Designing a nanobody against ParE

An aspartate sits on a helix of the plasmid stabilization system protein ParE from Prosthecobacter, with glutamates to one side and hydrophobic residues to the other. The starting nanobody is modelled against this helix.

Target sequence: MGKKIIIIPEAQVDLEEIAEFYEEQELGLGAEVYEFLETHIDALLITGGLHPIHHRMHRLVVLGRFPYFTVHYRLINDGIVVLMVLDQRRDPLYNLQKLRRII

Starting nanobody: QVQLQESGGGLVQPGGSLRLSCAASGLSISGKVMSWYRQAPGKERELVATTVADNTNTQYADSVKGRFTISRDNAKNTVSLQMNSLKPEDTAVYYCNLLSSKGFIRTHYWGQGTQVTVSS

Predicted starting complex, target first:
């Protein structure tokens, strides 16, 4: 059996907040960004561990259609734990405060 | 049923080029994670390249960076690996992989592989 991905509740909230923001701009866009981000997270089953470490987490910079997000994760014995998803367009202080969730 | 079929392998001299292709059927590759792996005799299968969703999100093994290019054509349901400046250490069976996520189930699909041999 291969690796698995765990998205902690706080990171799931991050994803839902992003989806809500895009849905308010255009009907259906929330689902599109959510699926886009989910695909990049699922790719960590293959690429996990290859991204540079920032703030004691690996950081995946998401490019392409919605190039505003970073996914922060750690390796565990049998997989990947996604700890947060940041929007790089947000106030840097807001993003720094989210990073403090990780001890 | 999902099937992946690799093609384009063969014998090539060092410094040469090959282009591998992977045709998918039974499932659209659009929005999926597509990868190439390789396995040399006596070694573990290793990741070569990955493309996520489109051609801008790619990852390469250090040993092939600058020489190999992964690309996908979602309309033709194919993924390709352009291999330039080939070296004897690139000799391996190359496998196409599709990662599909549906609900909470993540499934890997594999092709049968295509042999690449780099030798004088």
């Amino acid at each position: 059996m291969g690796k698995k991905i765990i998205i902690i509740p706080e990171a799931q909230v991050d994803l839902e907040e992003i989806a809500e923001f895009y849905e308010e701009q255009e009907l259906g866009l929330g689902a599109e960004v959510y699926e886009f981000l989910e695909t990049h997270i699922d790719a960590l089953l293959i690429t996990g561990g290859l991204h540079p470490i920032h703030h004691r987490m690996h950081r995946l910079v998401v490019l392409g259609r919605f190039p505003y997000f970073t996914v922060h994760y750690r390796l565990i014995n049998d997989g990947i734990v996604v700890l947060m998803v940041l929007d790089q367009r947000r106030d840097p202080l807001y993003n720094l405060q989210k990073l403090r969730r990780i001890i | 049923q999902v099937q992946l079929q690799e093609s384009g392998g063969g014998l090539v001299q060092p410094g040469g080029s090959l282009r591998l292709s992977c045709a998918a059927s039974g499932l659209s590759i659009s929005g999926k994670v597509m990868s190439w792996y390789r396995q040399a005799p006596g070694k573990e299968r290793e990741l070569v390249a990955t493309t996520v969703a489109d051609n801008t999100n790619t990852q390469y093994a250090d040993s092939v960076k600058g020489r190999f290019t992964i690309s996908r054509d979602n309309a033709k349901n194919t993924v390709s690996l352009q291999m330039n400046s080939l070296k004897p250490e690139d000799t391996a069976v190359y496998y196409c992989n599709l990662l599909s996520s549906k609900g909470f189930i993540r499934t890997h699909y594999w092709g049968q592989g295509t042999q690449v041999t780099v030798s004088s």

All structures, and all verdicts on whether a replacement helps, hurts or leaves binding alone, are computed rather than measured. Residues are numbered sequentially along each chain, not by an antibody scheme. Replacements are always in the nanobody, and each mutant is compared with the parent, the best design so far.

Q: What happens with S35R in CDR1 and T50N in CDR2?

A: The mutant ranks far lower. In the parent, S35 grazes target I46 and T50 rests on target T47, but the mutant cannot be placed reliably. Arginine may be too bulky here, though either replacement could be responsible.

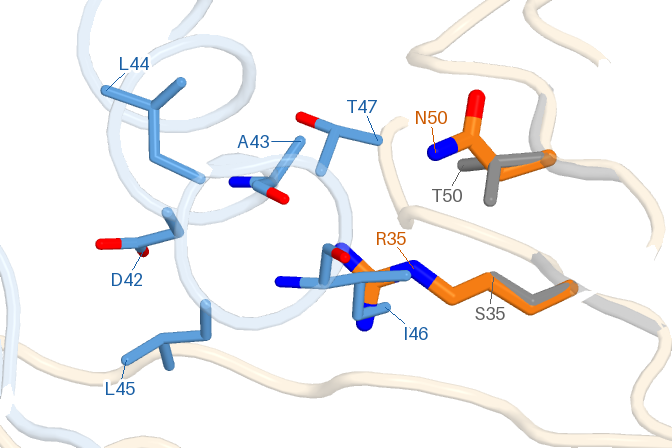
S35R and T50N overlaid on the parent's pose near target I46 and T47, with old side chains gray, new ones orange and target residues blue. Throughout, dashed lines are the polar contacts of just the one model drawn; some don't hold up in repeat predictions, and the text doesn't count them.

Q: What does S101R in CDR3 do?

A: It is predicted to improve binding, and this mutant becomes the parent. Serine's hydrogen bond to target D42, the helix's aspartate, gives way to a salt bridge, and arginine also reaches target E38. A long, positive side chain probably suits this acidic patch.

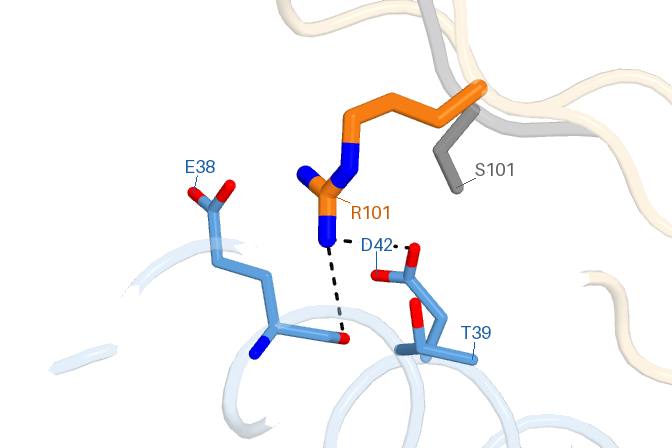
S101R beside target E38, T39 and D42.

Q: How do G31H in CDR1 and N57F in CDR2 fare together?

A: The predicted effect is strongly negative. H31 gains contact with target E35 and a backbone hydrogen bond to target T39. F57 still touches target H40 and L63 but lacks asparagine's hydrogen bond to the L63 backbone. That loss, along with lost contacts at target I46 and T47, may outweigh the gains.

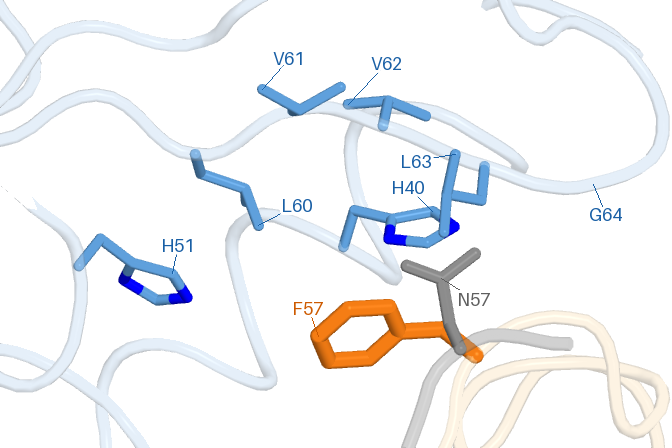
N57F near target H40 and L63.

Q: What follows from L99Q in CDR3?

A: It is predicted to destabilize the complex greatly. Leucine lies against target D42, L45 and I46, whereas glutamine yields no dependable pose. A polar amide is probably a poor partner for the two hydrophobic residues.

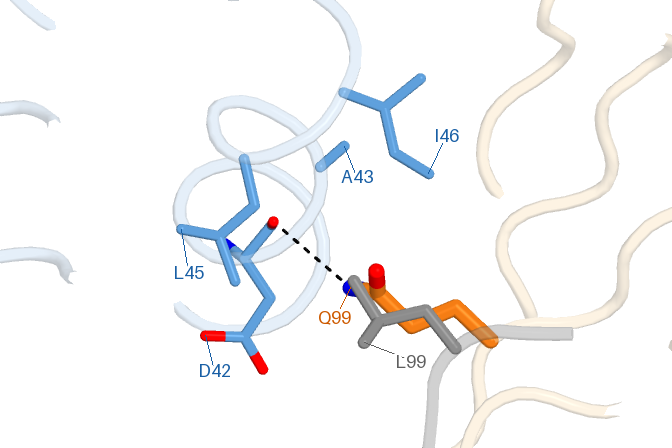
L99Q with target D42, L45 and I46.

Q: What if G31H is paired with N57I?

A: This mutant ranks lower. H31 behaves as before, and isoleucine also touches target H40 and L63 without the hydrogen bond. Since both G31H mutants are otherwise identical, isoleucine appears less costly than phenylalanine here.

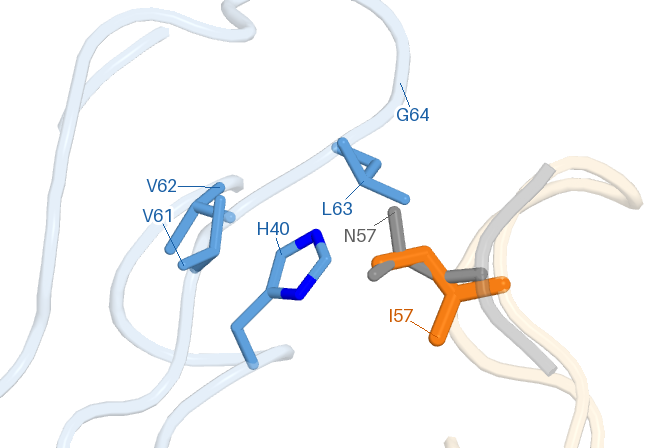
N57I beside target H40 and L63.

Q: How does N57K fare alone?

A: It is predicted to impair binding severely, and no reliable pose emerges. Lysine may fit poorly where the short, neutral asparagine meets target H40 and the backbone of target L63.

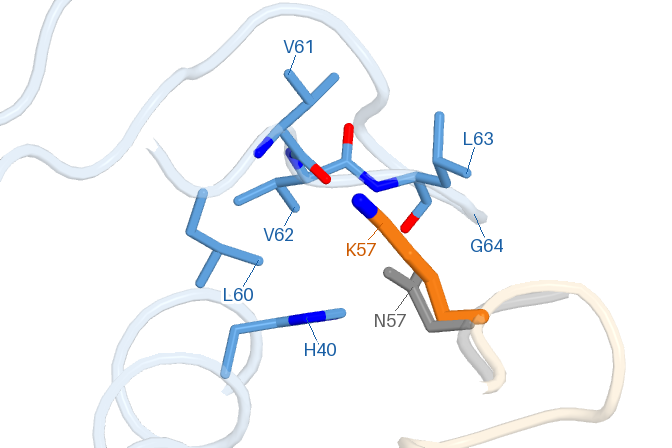
N57K overlaid on the parent's pose near target H40 and L63.

Q: What is the effect of V52L in CDR2?

A: The mutant ranks far lower. Valine nestles against target T39, H40 and A43, while the leucine version has no convincing placement. This spot on the helix may lack room for a longer, differently branched side chain.

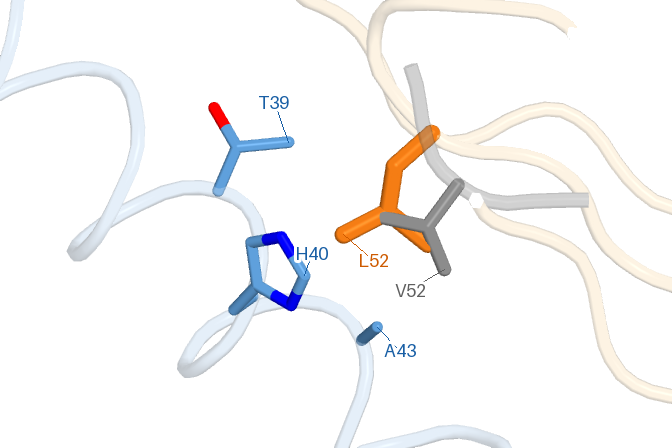
V52L with target T39, H40 and A43.

Q: What comes of R101S with R106S in CDR3?

A: The pair is predicted to impair binding. Both salt bridges to target D42 disappear, though S101 hydrogen-bonds to it. R106 also lies against target I5 and L45, whereas S106 only brushes L45. New contacts from nanobody F104 to target I7, E38 and I41 apparently do not compensate.

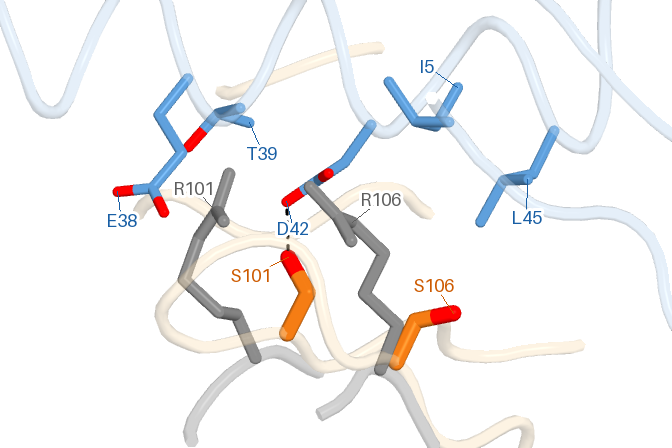
R101S and R106S near target I5, E38, D42 and L45.

Q: How about A53Y in CDR2 with H108F in CDR3?

A: The predicted effect is positive, and both are carried forward. Alanine has no lasting contact, but tyrosine reaches target F36 and T39. F108 keeps histidine's contact with target I46 and adds target M1 and L45. Either ring, or both, may help by covering hydrophobic surface.

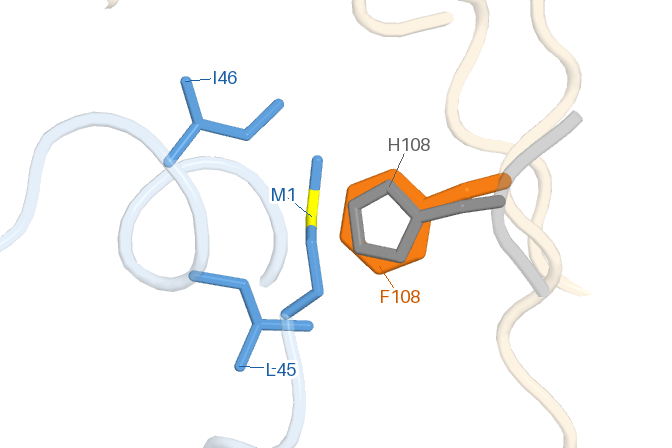
H108F beside target M1, L45 and I46.

Q: What do G31R and R106Q do together?

A: They are predicted to stabilize the complex, giving a new parent. Where glycine only skims target T39, R31 forms a salt bridge with target E35, despite the like charge of target R65 nearby. Q106 trades a salt bridge to target D42 for a hydrogen bond, keeping target L45 and losing I5. Nanobody Y53 now touches target H40, and nanobody N57 hydrogen-bonds to it. Neither replacement can be credited alone.

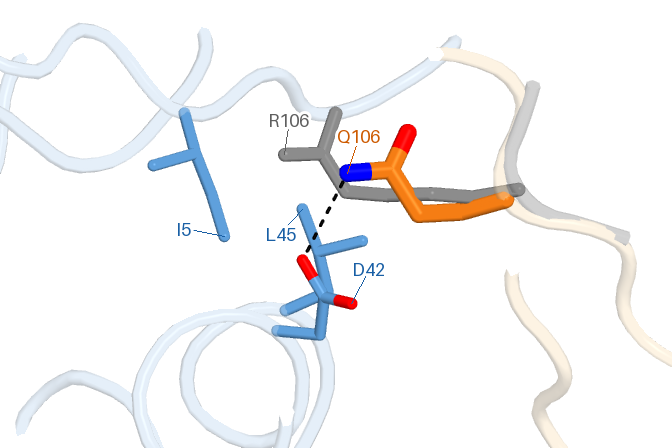
R106Q with target I5, D42 and L45.

Q: Where does a mutant with Y53M and N57L rank?

A: It ranks far lower. Methionine retains tyrosine's contacts with target F36, T39 and H40. Leucine touches H40 but cannot hydrogen-bond to it, and nanobody V52 loses target A43. The missing hydrogen bond is a plausible cause, as is the missing ring.

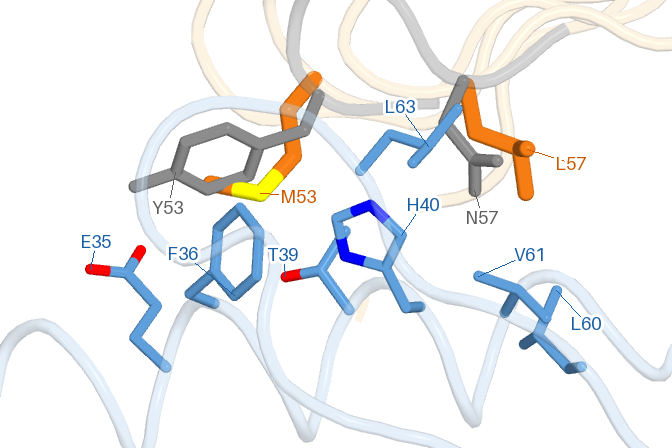
Y53M and N57L near target F36, T39 and H40.

Q: What results from S35A with L99F?

A: The predicted effect is negative. Alanine loses serine's faint contact with target I46. F99 meets target D42 and L45 instead of D42 and I46, while nanobody Q106 loses its hydrogen bond to D42 and its contact with L45. The ring may be crowding Q106.

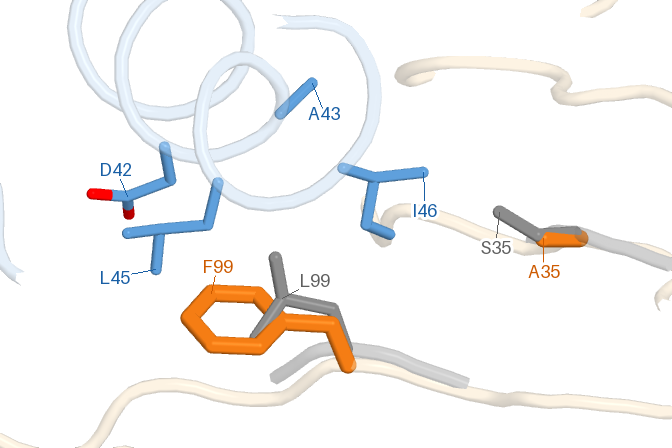
L99F and S35A beside target D42, L45 and I46.

Q: How does D54Q in CDR2 combine with R101Q?

A: The pair is predicted to impair binding greatly. R101 forms salt bridges with target E38 and D42, which glutamine scarcely reaches. Position 54 remains marginal, near target R65, and nanobody N57 loses its hydrogen bond to target H40. Lost charge pairing probably contributes, although the replacements are not separated.

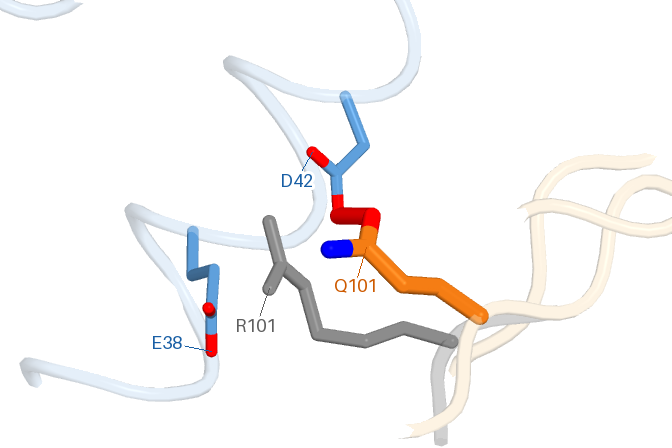
R101Q with target E38 and D42.

Q: What does V33E in CDR1 do?

A: It is predicted to destabilize the complex severely. Valine sits on target A43, and with glutamate the nanobody finds no trustworthy position. Burying a negative charge next to target D42 is a likely problem.

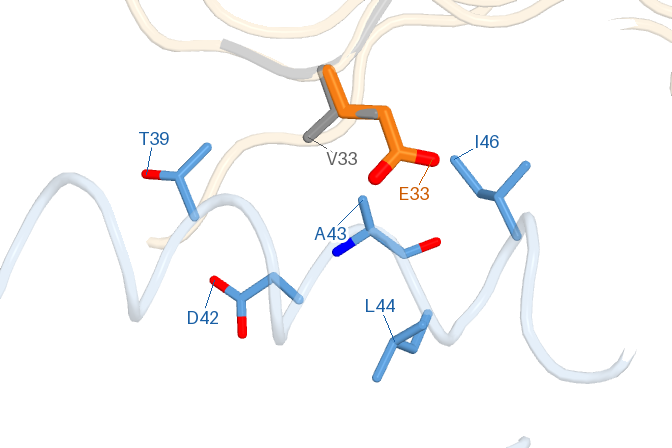
V33E overlaid on the parent's pose near target D42 and A43.

Q: What happens when N57F accompanies R101G?

A: The mutant ranks lower. F57 touches target H40, L60 and L63 but gives up the hydrogen bond to H40, and glycine forfeits the salt bridges to target E38 and D42. New hydrogen bonds, from nanobody R31 to target T39 and nanobody Q59 to target H51, may soften the loss.

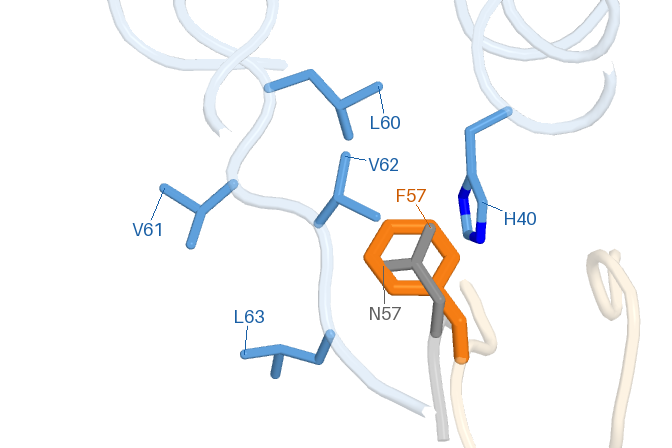
N57F among target H40, L60 and L63.

Q: What is the effect of T56I in CDR2?

A: Predicted binding is essentially unchanged, and the parent is kept. Isoleucine loses threonine's hydrogen bond to the backbone of target G64, but still touches that residue and adds target L63. The two effects may cancel.

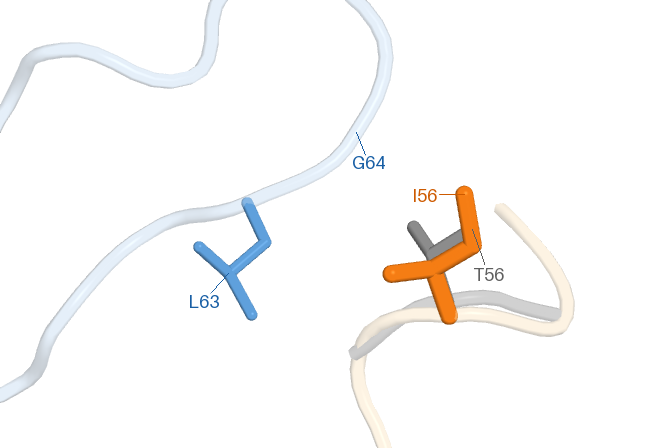
T56I beside target L63 and G64.

The best design carries G31R, A53Y, S101R, R106Q and H108F. It ranks far higher than the starting nanobody, and its interface is predicted with confidence.

Final nanobody: QVQLQESGGGLVQPGGSLRLSCAASGLSISRKVMSWYRQAPGKERELVATTVYDNTNTQYADSVKGRFTISRDNAKNTVSLQMNSLKPEDTAVYYCNLLSRKGFIQTFYWGQGTQVTVSS

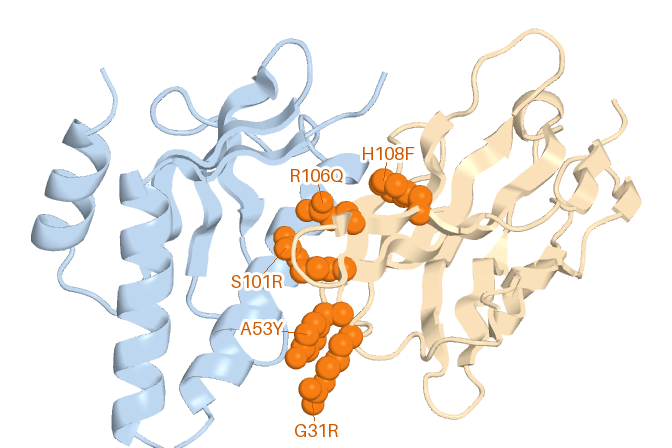
The final complex, with ParE pale blue, the nanobody pale orange and side chains that differ from the start as orange spheres.

The predictions favor positive charge facing the target's acidic residues, most clearly nanobody R101 against target E38 and D42. Nanobody R31 at target E35 and Q106 at target D42 are supported only as a pair. The same holds for the nanobody's aromatic Y53, on target F36, T39 and H40, and F108, on target L45 and I46.

Elsewhere in the nanobody, the predictions favor compact valines at 33 and 52 over target A43, leucine at 99 against target I46, and a hydrogen-bonding asparagine at 57, while position 56 accepts threonine or isoleucine. They argue against negative charge at 33, extra length at 52, glutamine at 99, and changing S35 and T50 together to arginine and asparagine. Every mutant that gives up N57 or R101 ranks lower than its parent.